Interviewer: This site on a DUF5678 domain-containing protein from Poribacteria bacterium mixes exposed aromatic rings, charged helices and floppy ends. How does a 92-residue minibinder cover the greasy parts while satisfying the polar ones?

The target: MLITGDKKKDKKLWQDVKWSREHSQELHDNYERMWVAIYDQQVVASDKKPRMVEKIALEKTGVSRKELYIIYVEDSKALYRQAEF

The starting binder: MRREMLEAAKEIFKIIKEKLKNHPKVEGVEAKELPFNGLELKIKKKKSTITVHLFIVPGDEVNIALEKDDDLEANIKVPLSEAEEALKKLLQ

In silico complex, binder last:
Amino acid sequence: MLITGDKKKDKKLWQDVKWSREHSQELHDNYERMWVAIYDQQVVASDKKPRMVEKIALEKTGVSRKELYIIYVEDSKALYRQAEF
Amino acid sequence: MRREMLEAAKEIFKIIKEKLKNHPKVEGVEAKELPFNGLELKIKKKKSTITVHLFIVPGDEVNIALEKDDDLEANIKVPLSEAEEALKKLLQ
Repeated sequence: MLITGDKKKDKKLWQDVKWSREHSQELHDNYERMWVAIYDQQVVASDKKPRMVEKIALEKTGVSRKELYIIYVEDSKALYRQAEF
Repeated sequence: MRREMLEAAKEIFKIIKEKLKNHPKVEGVEAKELPFNGLELKIKKKKSTITVHLFIVPGDEVNIALEKDDDLEANIKVPLSEAEEALKKLLQ
């Protein structure tokens, strides 16, 4: 089962997810306490409000909502750990 | 709200992890936190590795993805209230 219904588009979306994890420090340094939209392995929108991020990203990229990866970047005090549990 | 959702998802992963520890075909299971309110459950079998990812998305939903040997097999978005059942179906 796939979010976009297209295997190639879902794999591309998944690459954006992995990109964010590989660049987590950069995202924390530049976008602390903001929502970001990631597409094509780059930040295409940022804002404090998630609906604004979605709007800006849709306008900039022209793709569907399902192709956008939108996340909240926690502040540096809450910097997560890759801790086992 | 996002923290509460993450803690609830962690409890779901802990339940599934405990069941998998007793499964005869499972050689290892590890759960860990990932960046941006994500979780990973890695399940090692004799000839394959299943990796389950979960992360919080806008709208009180979670994204659940399943990889088998680094190949994306499923990628879904469900309300958190449906996440445990969705995970069980994906892991059948």

Designer: Each variant tests that against the incumbent, the best design so far. All structures and outcomes here are computed, not measured. Edited residues are the binder's, and the partners they touch are the target's.

Interviewer: Take K17→I with N75→K. K17 hydrogen-bonds to the F85 backbone; N75 binds M1, I3 and D10.

Designer: It ranks far lower, with no reliable pose. Isoleucine's side chain cannot hydrogen-bond, and lysine may be too long to replace asparagine.

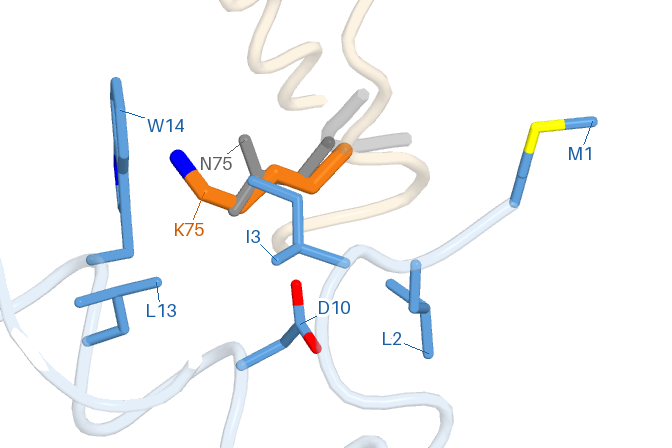
N75→K overlaid on the earlier pose near target M1, I3 and D10, with the old side chain gray, the new orange and the target blue. These views use one predicted model apiece and draw its polar contacts as dashes; some don't hold up in repeat predictions, and the text doesn't count them.

Interviewer: What about E33→D, P35→A, E67→A and L72→A? E33 touches A83 and F85; P35 touches S24, Y80 and Q82. E67 and L72 flank W14, also reaching K18 and D10 respectively.

Designer: Far lower, and the placement is uncertain. The alanines plausibly uncover W14 and forfeit the K18 salt bridge.

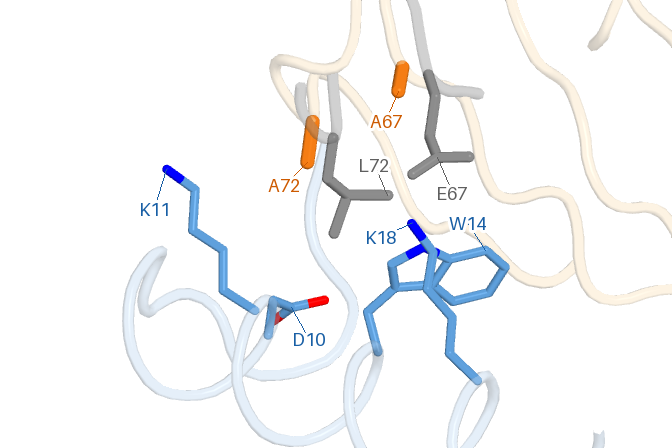
L72→A and E67→A overlaid on the earlier pose near target W14 and K18.

Interviewer: K32→E and A74→H? K32 lies against E84, while A74 grazes M1.

Designer: That ranks lower. H74 bonds to the M1 backbone, but E32 makes little contact, perhaps repelled by acidic E84.

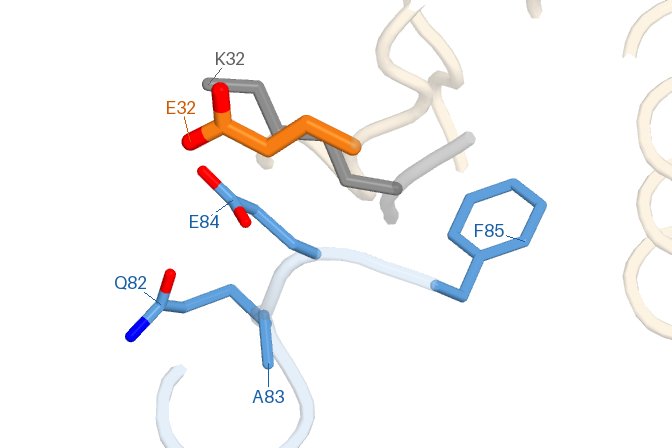
K32→E beside target Q82 through F85.

Interviewer: Consider R2→Y, F36→Y, L39→M and I76→V. R2 touches W35 and Y72, F36 nestles among S20, S24, L27, H28, I71 and V73, L39 meets F85, and I76 meets M1.

Designer: The variant ranks lower. M39 and V76 keep their partners, but Y2 loses Y72. Y36 bonds to the S24 backbone while losing H28 and V73, possibly a poor trade.

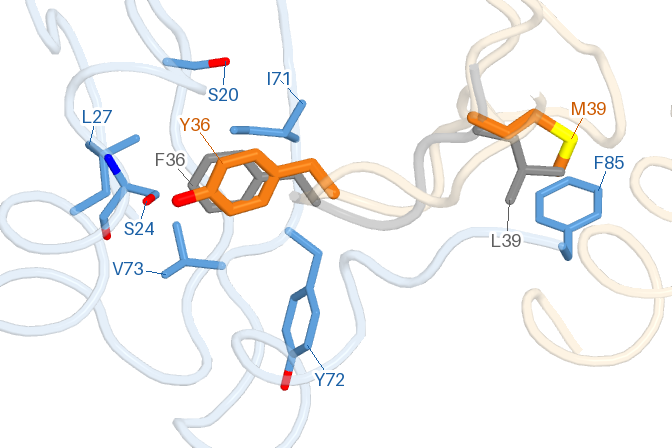
F36→Y and L39→M with target S24, L27, I71 and F85.

Interviewer: A31→E, L39→M, P58→L and D71→F? A31 and L39 touch F85, P58 touches W35, and D71 pairs with K11.

Designer: It ranks level, so the incumbent stays. L58 adds P50, E54 and I70, perhaps offsetting the lost K11 salt bridge and much of the packing around F85.

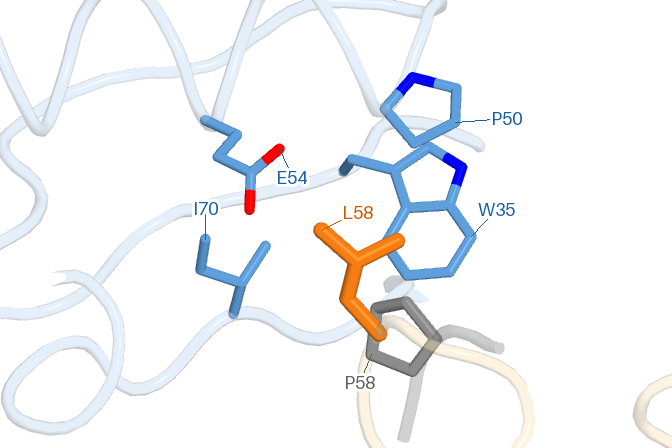
P58→L with target W35, P50, E54 and I70.

Interviewer: How about K17→Y and E73→R? K17 holds the F85 backbone; E73 brushes M1.

Designer: They rank lower. Neither keeps a steady contact, and binder A31 loses its backbone bond to F85. Lysine's charge may suit that chain end.

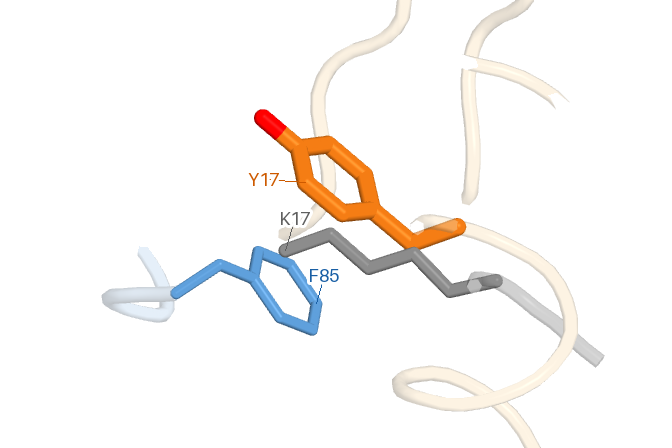
K17→Y near target F85.

Interviewer: Then L39→M, E67→R, D71→R and N75→G? L39 meets F85, the acids pair with K18 and K11, and N75 holds M1, I3 and D10.

Designer: This ranks far lower, without a dependable pose. Arginines facing lysines probably repel, and glycine has no side chain for D10.

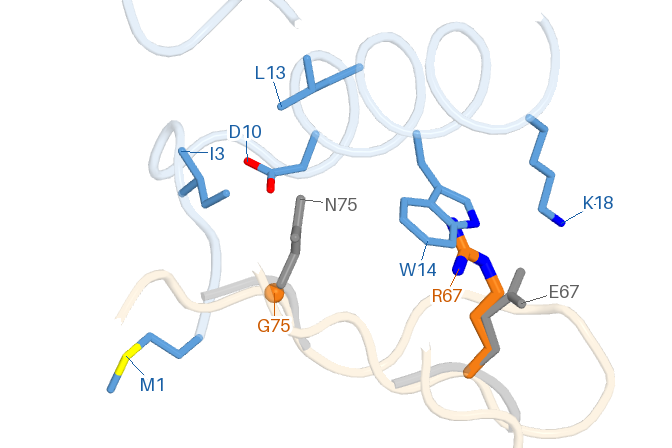
N75→G and E67→R overlaid on the earlier pose near target D10, W14 and K18.

Interviewer: And L34→M, H53→N, L72→F and E73→Q? L34 grazes R21 and Y80, H53 contacts W14 and R21, L72 covers D10 and W14, and E73 brushes M1.

Designer: Ranking far higher, this becomes the incumbent. F72 spreads across K7, D10, K11 and W14, M34 rests on R21, N53 keeps histidine's partners, and Q73's backbone bonds to K7. The ring likely suits tryptophan and the lysines' hydrocarbon stems, though all the edits share the credit.

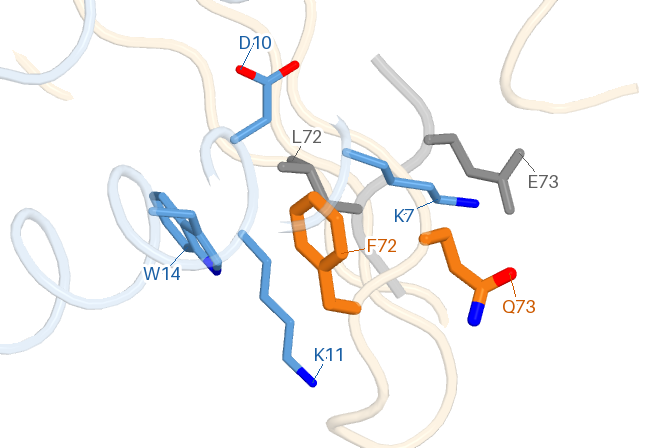
L72→F and E73→Q with target K7, D10, K11 and W14.

Interviewer: E33→D with F72→K? E33 touches A83 and F85; F72 covers that patch by W14.

Designer: The pair ranks far lower. D33 keeps the A83 backbone bond and swaps F85 for R81. K72 has no lasting contact, perhaps repelled by K7 and K11.

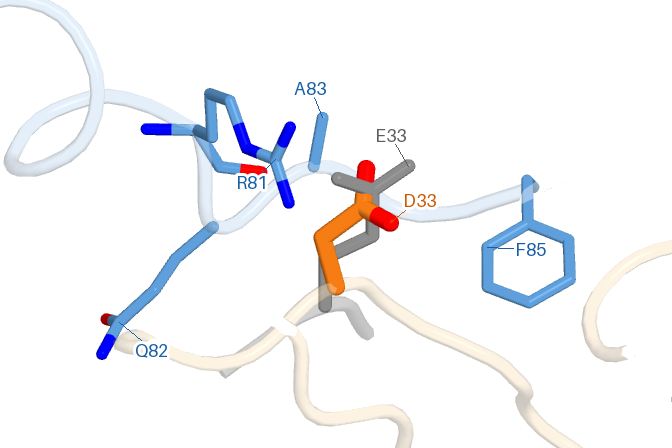
E33→D with target R81, A83 and F85.

Interviewer: What of F72→Q, on the same patch, with I76→F, which replaces a contact to M1?

Designer: Also far lower. Q72 only skims K11 and W14, and F76 skims I3. A flexible amide seems a poor substitute for a broad ring.

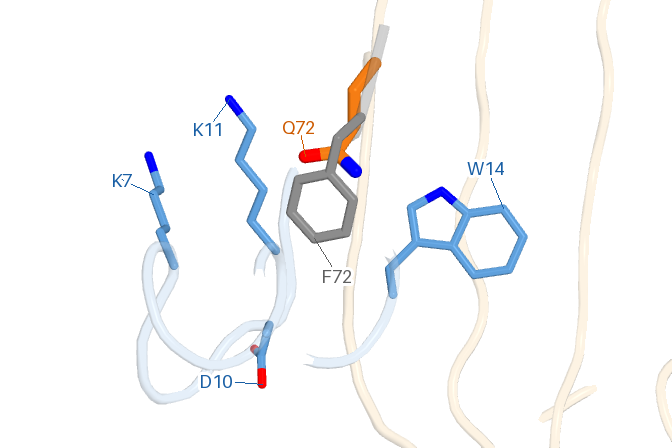
F72→Q with target K7, D10, K11 and W14.

Interviewer: E30→Y and N53→W? E30 sits near like-charged E84; N53 touches W14 and hydrogen-bonds to R21.

Designer: Together they rank far lower. Y30 finds no steady partner, and W53 keeps W14 but loses R21. Contacts with Y69 and I3 disappear elsewhere, suggesting tryptophan's bulk shifts the binder.

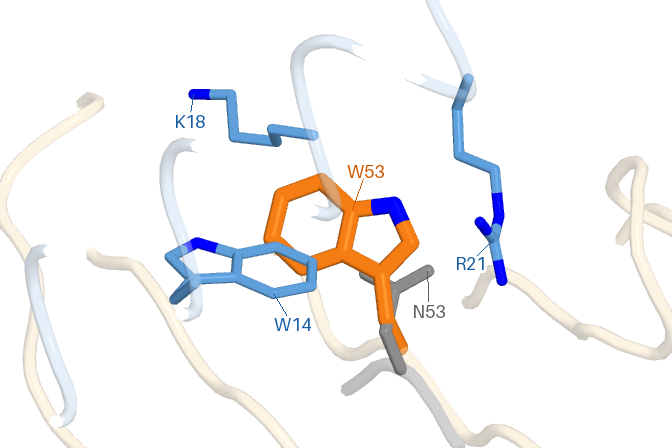
N53→W with target W14, K18 and R21.

Interviewer: N63→Q and I76→A? These residues rest on I3 and M1 respectively.

Designer: This ranks higher and is carried forward. Q63 keeps I3, while A76 hardly touches the target. Elsewhere, binder N37 regains a bond to E74 and binder P58 meets W35 and I70. The binder may seat better, but the local contacts don't explain it.

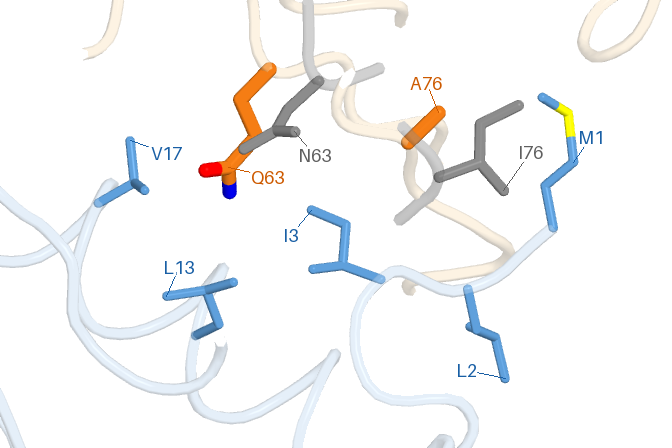
N63→Q and I76→A near target M1, L2 and I3.

Interviewer: F36→Y with Q63→W? F36 fills its pocket by L27 and I71; Q63 touches I3.

Designer: It ranks far lower, although W63 adds L13 and V17. Y36 again loses H28 and V73, hinting that the pocket accommodates a hydroxyl poorly.

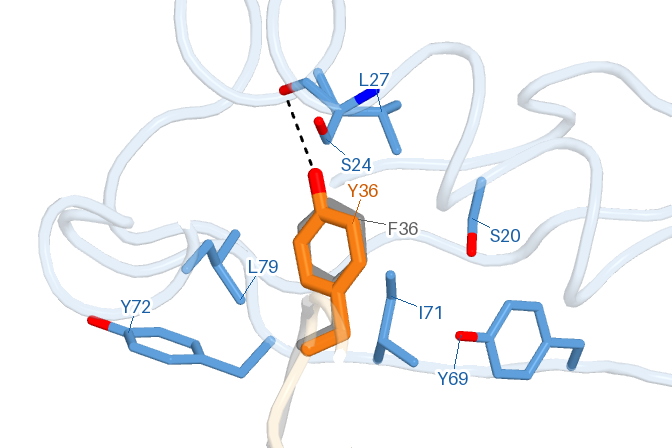
F36→Y with target S20, S24, L27 and I71.

Interviewer: R2→Y and A74→L? R2 now lies on Y72 and salt-bridges E74; A74 grazes M1 and L2.

Designer: The ranking falls far lower. Y2 merely brushes W35, and L74 has no stable contact. Arginine probably suits this spot by serving both a ring and an acid.

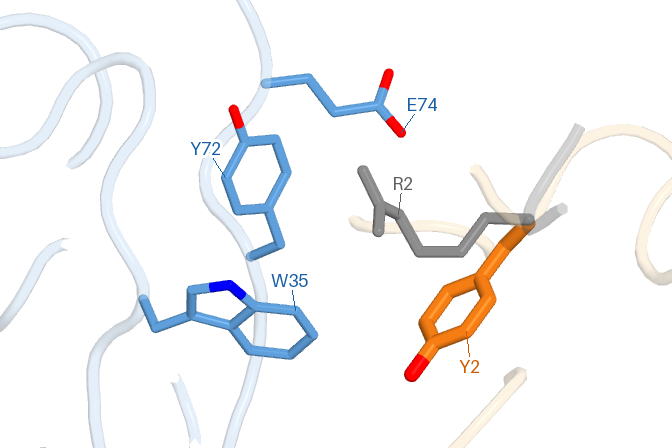
R2→Y with target W35, Y72 and E74.

Interviewer: What do K14→R and K77→R do? The lysines touch F85 and I3 respectively.

Designer: They rank higher, giving a new incumbent. Both contacts persist, and R77 adds a hydrogen bond to the L68 backbone, which may outweigh its closeness to positive R65.

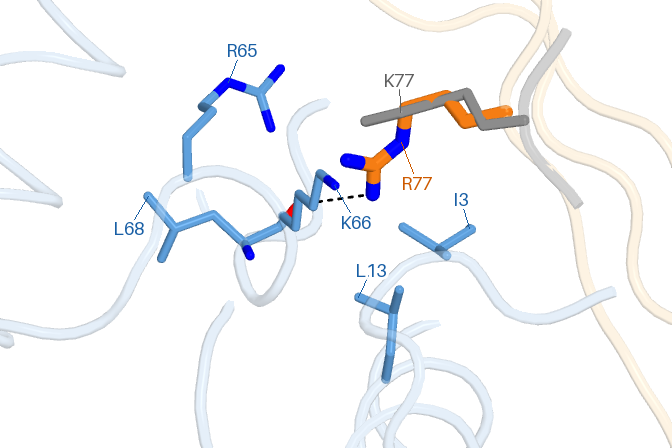
K77→R with target I3, R65 and L68.

Interviewer: K17→I with P35→N? K17 bonds to F85, and P35 now touches R21 and Q82.

Designer: That variant ranks far lower. I17 lets go of F85, as does binder R14, and N35 only grazes S24 and L79. Proline's rigidity may help position its loop.

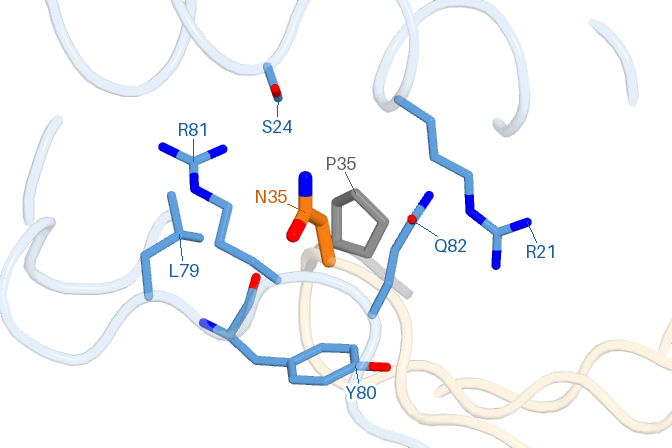
P35→N with target R21, S24, L79 and Q82.

Interviewer: F55→Y and F72→M? F55 touches V17 and Y69; F72 now spans L2, K7, D10, K11 and W14.

Designer: These rank far lower. Y55 keeps both partners, but M72 loses L2 and K7, suggesting that being hydrophobic isn't enough here.

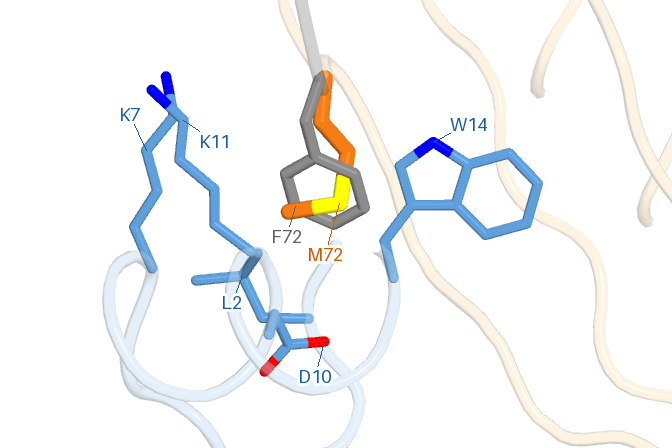
F72→M with target L2, K7, D10, K11 and W14.

Interviewer: K32→R with N75→L? K32 rests on E84; N75 hydrogen-bonds to D10 and the backbone of M1 through I3.

Designer: Far lower than the incumbent. R32 makes only glancing contact, and L75 touches D10 and L13 without those bonds. Asparagine's amide likely helps pin the target's N-terminus.

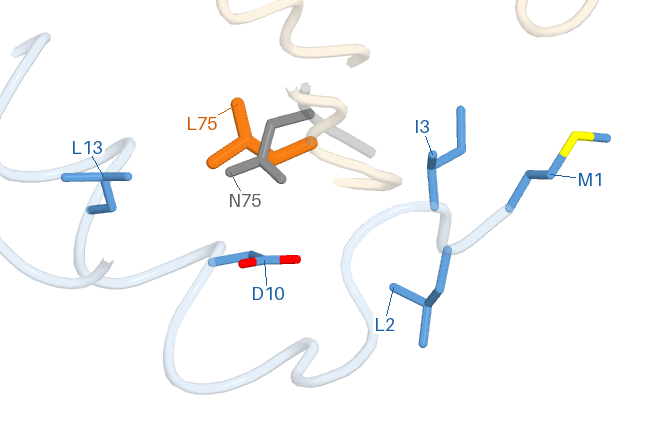
N75→L with target M1, L2, I3, D10 and L13.

Interviewer: Which design comes out on top?

Designer: The one carrying K14→R, L34→M, H53→N, N63→Q, L72→F, E73→Q, I76→A and K77→R. It ranks far higher than the start, with a confidently predicted interface.

Its sequence: MRREMLEAAKEIFRIIKEKLKNHPKVEGVEAKEMPFNGLELKIKKKKSTITVNLFIVPGDEVQIALEKDDDFQANARVPLSEAEEALKKLLQ

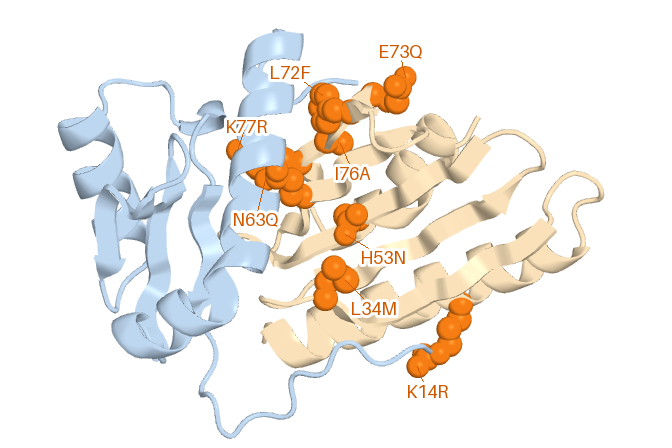
The final complex, with the target pale blue, the binder pale orange and changed side chains as orange spheres.

Interviewer: So what does this target want?

Designer: Edits came in groups, so individual roles are inferred. The predictions favor phenylalanine at binder position 72 beside W14, and at 36 in the L27 and I71 pocket, with proline at 35. They favor a compact hydrogen-bonding residue at 53 for R21, asparagine at 75 for D10 and the N-terminus, and glutamate at 67 for K18. Positive side chains suit 2, 17 and 77, facing E74 and the backbones of F85 and L68. Avoid like charges across the K18 salt bridge, a hydroxyl at 36, tryptophan at 53 or 63, and trading the ring at 72 for a flexible chain.